Minibinder design against a Streptococcus glycosyltransferase

The target is a Streptococcus glycosyltransferase, or possibly one domain of it, with the sequence: MKVNILMSTYNGQQFLAEQIRSIQDQSYTDWTLFIRDDGSSDNTKEILKDFEHQDSRIHLIDSDKSDNLGVIKSFHKLVNHHRADYYFFSDQDDVWLPNKLELSLKEAQNYLADLPLMVYM

The starting minibinder is: MILEEIKKSKSSVYIVRGVKDYLFNYNSNGSAMAIEGDKSYILEKLEDGSYKFLIYNTSPDDDEPVEEEIISEEEADKLIEEKLKKLQVVKLN

The predicted pose of the binder on its target:
């Protein structure tokens, strides 16, 4: 089971580190975090590079680009870059409770595996 | 009907499981994307309430849409409802 967490960032230096730490603190640990920065001008890219260096589950895509595409197009690039069984969409400033992944993945098992699923809160 | 319930939710987090050639996501700001077969689709909500509708071939390196048009919220909602009918939509408590 492949779990991808997708995050688009834009001028998020104030809240970004706390958000990523809340993902790192998840009780479910077998995930990969892909992050696309959408052309930040603040310290966001430097913060992201530090996290990528310290945690092998965290990967930056398009790090050599500075395009500002907007949130939905940024997520579109992220989804198309690496396929997975589950995708969790994360904002840069919406801290996750420690059991979010665990509870969400358990809930998803209650639904037909051969049909696509969207869970929202 | 399903879309109206999703719109009432202000959650910015969606969990998506794609099966075969189908994946769909709806953002809390009213924008959506779908992957179906060799095409992907974006509905980007604009400030005036209309939508930019974009169609791409499924490739992360192909940055240009093959189709682009501006559509009304009514037309966008209809397209979203058609995609929602193809998946299991669940509200998590």

All structures and outcomes here are computed predictions for the binding interface, not measurements.

The first variant of the binder, V16F+S31D, ranks level with the starting design. In the binder's first strand, position 16 keeps its backbone hydrogen bonding to target Y87, and the larger ring reaches target M118 as well as F89. Position 31, in the third strand, lies against target I72 as either serine or aspartate. Neither mutation is kept.

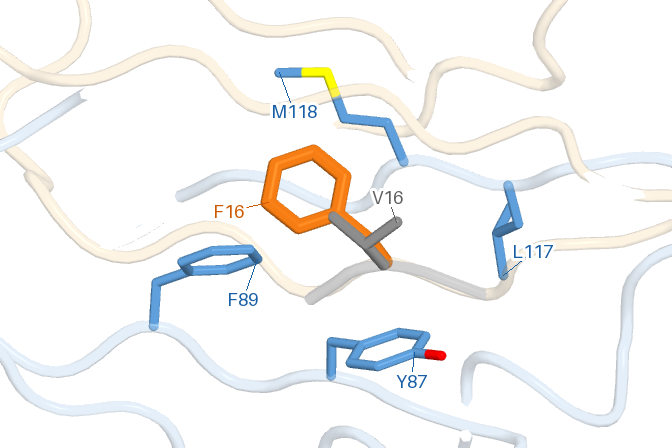
V16F beside target Y87, F89, L117 and M118, with the old side chain in gray, the new one in orange and target residues in blue. Only one of the repeated predictions is pictured each time, with dashes for its possible hydrogen bonds; a bond that most other predictions lack is treated as absent in the text.

R17D is predicted to be neutral. The first-strand arginine rests against target Y86 and L117 and hydrogen-bonds to Y86 and the backbone of A108, L112, L115 and L117. Aspartate gives all this up and only grazes target R83 and D85. New contacts elsewhere, including a hydrogen bond from binder E5 to target Y120, may compensate. The starting sequence remains the working design.

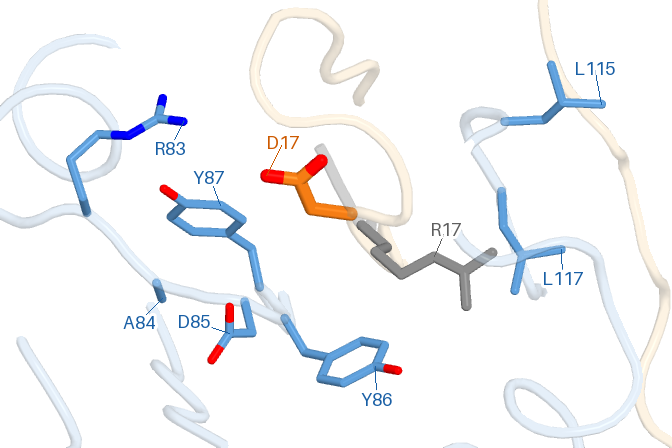
R17D with target R83, D85, Y86, L115 and L117.

With S40E, the modelled interface deteriorates. The serine, in the binder's fourth strand, touches and hydrogen-bonds to H76 on a target helix. Glutamate does the same and adds a hydrogen bond to target N80, but binder M33 loses contact with target F75 and H76, and binder I42 with target K73. The longer, charged side chain may disturb how the sheet sits on the helix, so S40 stays.

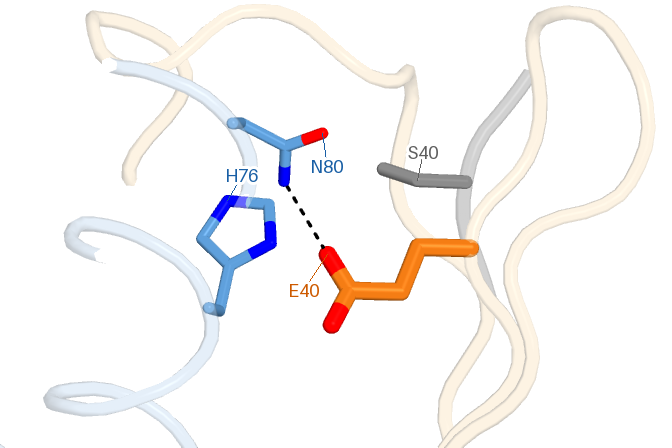
S40E next to target H76 and N80.

F24Y leaves the ranking essentially unchanged. Either ring lies against target M118 from the binder's second strand, and the added hydroxyl finds no hydrogen-bonding partner on the target. The mutation is not carried forward.

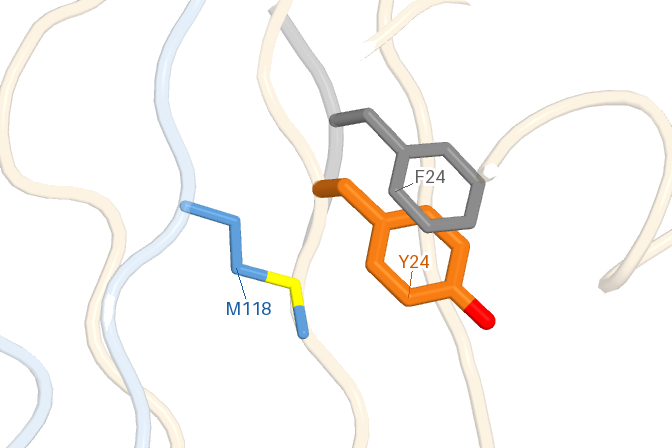
F24Y beside target M118.

F24M also performs on a par with the working design in silico. The flexible methionine only brushes target M118, and binder I6 loses its contact with that residue too. Close aromatic packing from position 24 therefore seems dispensable, though F24 is retained.

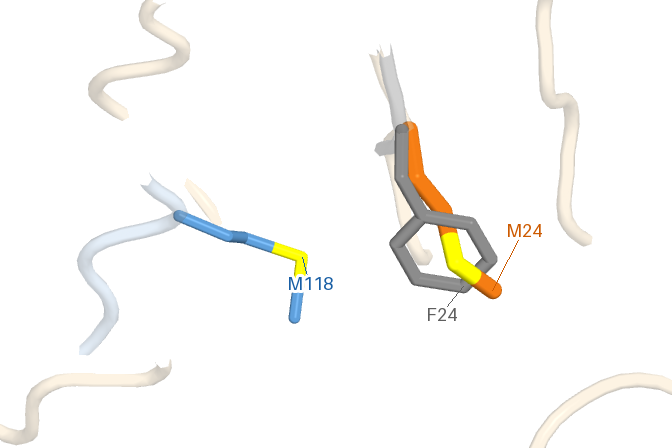
F24M beside target M118.

The predicted effect of R17P is neutral. Proline has neither the arginine's reach nor a backbone NH to donate, and it makes no lasting contact with the target. Elsewhere, hydrogen bonds form between binder E5 and target Y120 and between binder S28 and target D91. Together with R17D, this suggests that the interface can rearrange to manage without the arginine's network. The working design keeps R17.

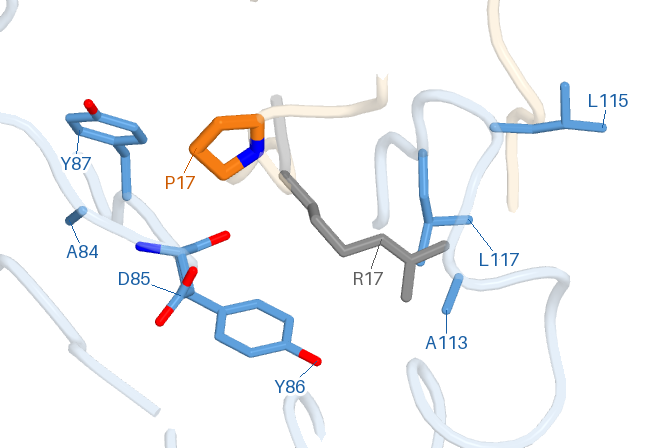
R17P with target D85, Y86, Y87, L115 and L117.

S40A ranks about the same as the working design. Alanine still touches target H76 but cannot hydrogen-bond to it. Since this loss is tolerated and glutamate is not, a small, uncharged side chain probably matters more here than the hydrogen bond. Serine stays.

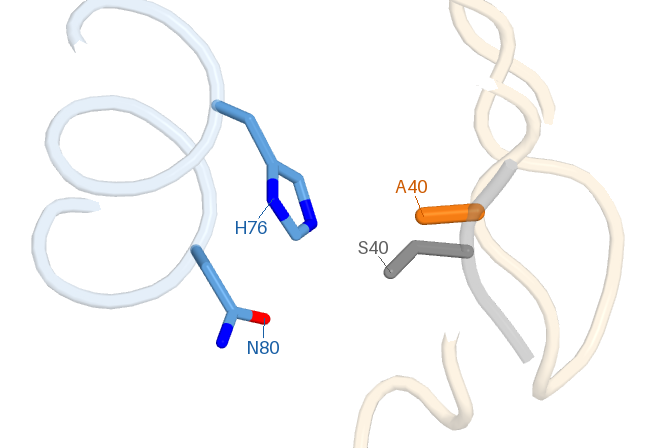
S40A next to target H76 and N80.

I15F+N27F outperforms the working design in silico. In the first strand, I15 contacts target F88, S104 and V119. Phenylalanine keeps these contacts and the backbone pairing with V119, and extends to target Y86, A108 and L117. In the second strand, N27 only skims target V71 and I72, whereas F27 settles against target I72, F75 and F89. Each ring plausibly buries more of a largely hydrophobic patch, but their contributions cannot be separated. Both mutations enter the working design.

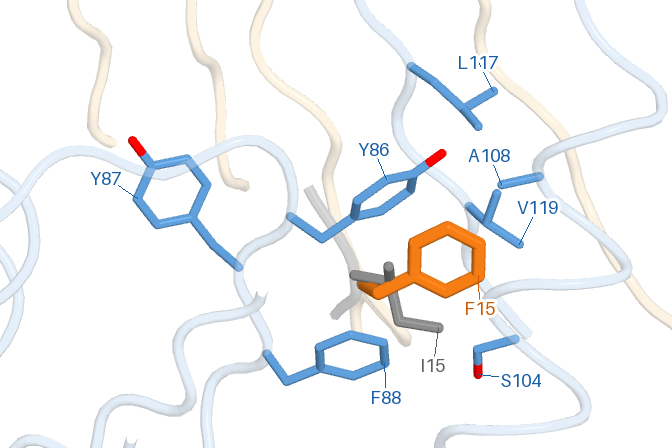
I15F among target Y86, F88, S104, A108, L117 and V119.

G18L is expected to give a stronger binder. The glycine, in the loop after the first strand, meets the target only through backbone hydrogen bonding with D85. Leucine preserves this and lays its side chain against target Y87, while neighbouring binder R17 gains contact with target A113. Covering the aromatic ring with a nonpolar side chain is the likely benefit. G18L is carried forward.

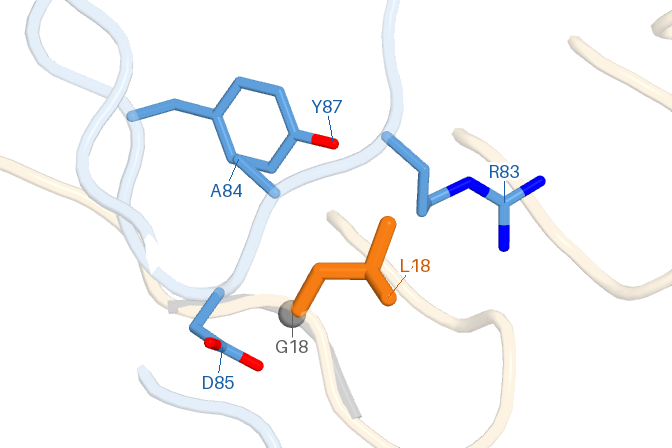
G18L with target R83, A84, D85 and Y87.

S31N makes no appreciable difference to the modelled interface. Asparagine touches target I72 just as serine does, and that hydrocarbon side chain offers the amide nothing to hydrogen-bond with. The working design retains S31.

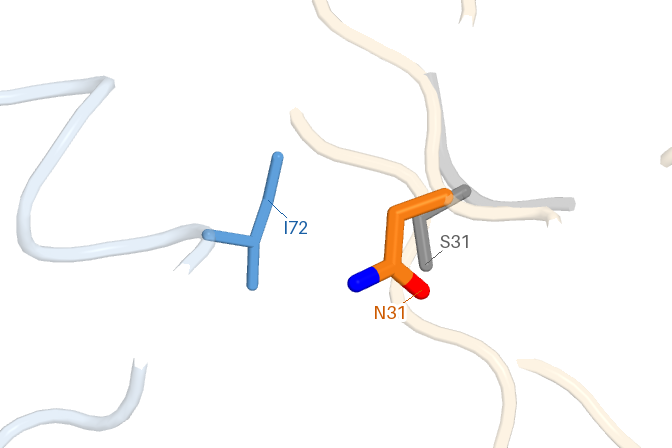
S31N beside target I72.

V16I+I42N ranks far lower than the working design. Position 16 stays paired with the backbone of target Y87, but its side chain shifts from target Y87 and M118 to F89. In the fourth strand, I42 lies against target K73 and H76, while the asparagine leaves both and touches target I72. Binder R17 also loses its hydrogen bond to target Y86. The cost could come from a polar group on the helix-facing surface, from altered packing in the first strand, or from both. Neither mutation is tested alone, and both are dropped.

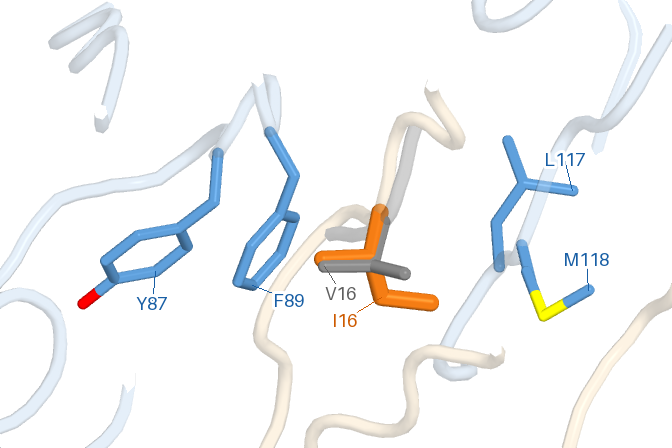
V16I with target Y87, F89, L117 and M118.

For T58S, the prediction is neutral. This binder loop position is at the fringe of the interface, where threonine and serine alike only graze target N80, so removing a methyl group probably costs little. T58 stays.

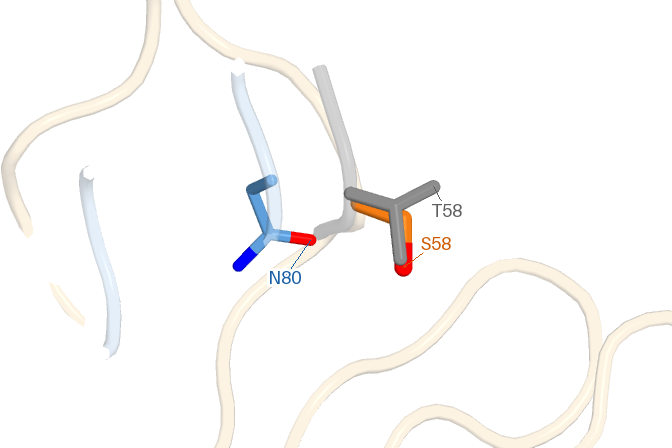
T58S near target N80.

F15W underperforms the working design in silico. Tryptophan touches the same target residues as phenylalanine and adds a hydrogen bond to target S104, so its own contacts do not explain the drop. Binder L92 does lose contact with target M121, and the bulkier indole may be slightly too large for the site. Phenylalanine is kept.

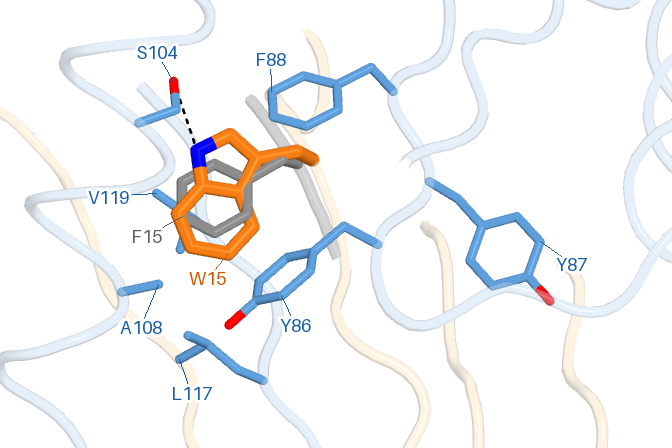
F15W among target Y86, F88, S104, A108, L117 and V119.

T58D ranks neither higher nor lower. The faint contact moves from target N80 to R83, but the aspartate forms no salt bridge with that arginine. As with T58S, the position seems too peripheral to matter much, and the working design is unchanged.

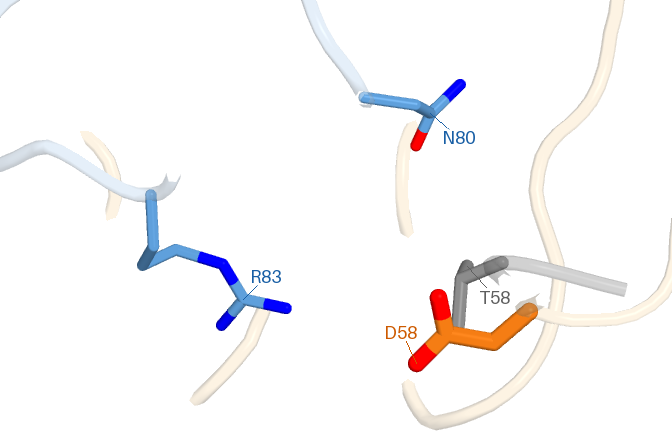
T58D near target N80 and R83.

L23R is predicted to be strongly deleterious. From the second strand, leucine rests against target V79 and Y87. Arginine still touches Y87 and hydrogen-bonds to it and to the backbone of V79, but it gives up the nonpolar contact with V79 and brings a positive charge close to target R83. Charge repulsion and poorer hydrophobic packing probably outweigh the new hydrogen bonds. L23 stays.

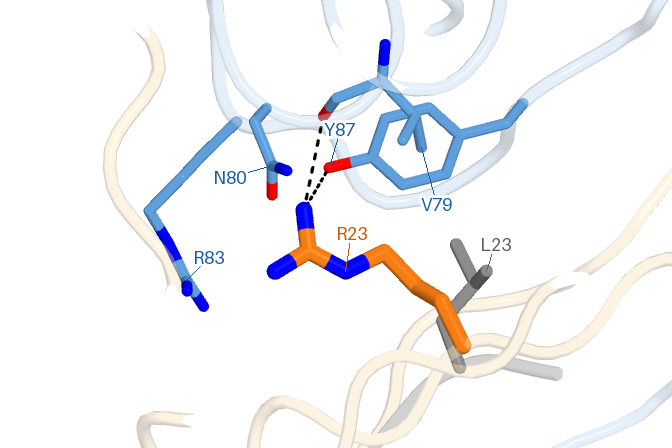
L23R with target V79, N80, R83 and Y87.

With Y14L, the modelled interface improves. The first-strand tyrosine contacts target K100, V119 and M121 and pairs with the backbone of V119. Leucine lets go of K100 and keeps the rest, while nearby binder S11 shifts from target M121 to Y120. A compact aliphatic side chain may fit better beside the valine and methionine, although the contacts alone do not account for the gain. The mutation is kept.

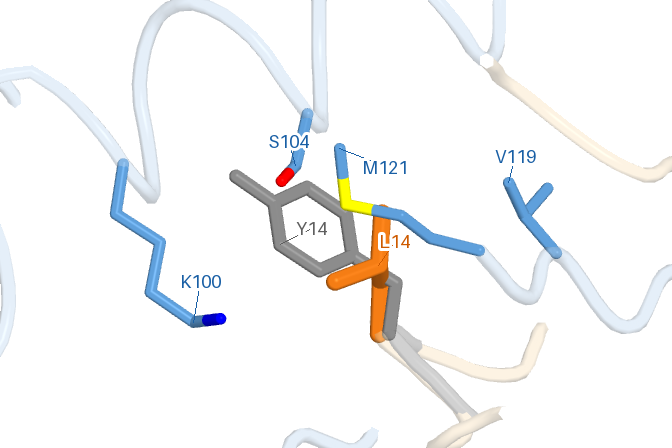
Y14L with target K100, S104, V119 and M121.

The best design overall carries Y14L+I15F+G18L+N27F. It ranks far higher than the start, and its interface is predicted with confidence. Its sequence is: MILEEIKKSKSSVLFVRLVKDYLFNYFSNGSAMAIEGDKSYILEKLEDGSYKFLIYNTSPDDDEPVEEEIISEEEADKLIEEKLKKLQVVKLN

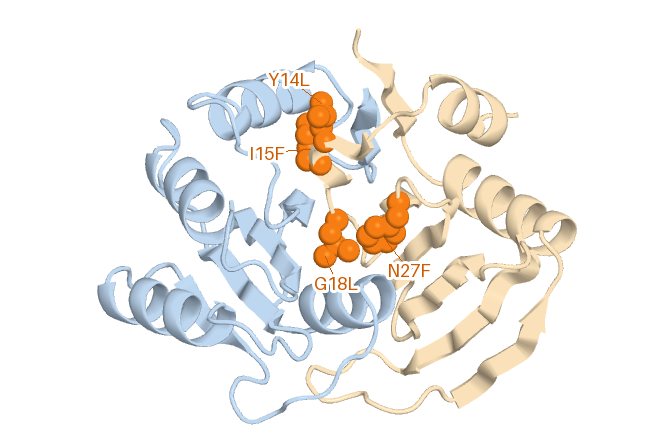
The final complex, with the target in pale blue, the binder in pale orange and the side chains that differ from the start as orange spheres.

For this target, the predictions favor a binder that pairs with its strands and covers the nonpolar surface around them. In the final model, binder residues 12 to 18 make backbone hydrogen bonds with target D85, Y87, L117, V119 and M121, and binder Q88, V90 and L92 pair with target P116, M118 and Y120. The side chains favored along the first stretch are hydrophobic: leucine at 14 against target V119 and M121, phenylalanine at 15 between target F88, A108 and L117, and leucine at 18 over target Y87. Binder L23 against target V79 and F27 against target I72, F75 and F89 extend this surface, with the caveat that F27 and F15 are only introduced together. Facing target H76, position 40 does best with a small residue such as serine or alanine.

The predictions argue against tryptophan at binder position 15, glutamate at 40, the combination V16I+I42N, and arginine at 23 beside target R83. Binder positions 17, 24, 31 and 58 tolerate the substitutions tried without benefiting from them. Added hydrogen bonds do not rescue S40E, F15W or L23R, so well-fitted nonpolar contact appears to be the better guide to a higher-ranking design.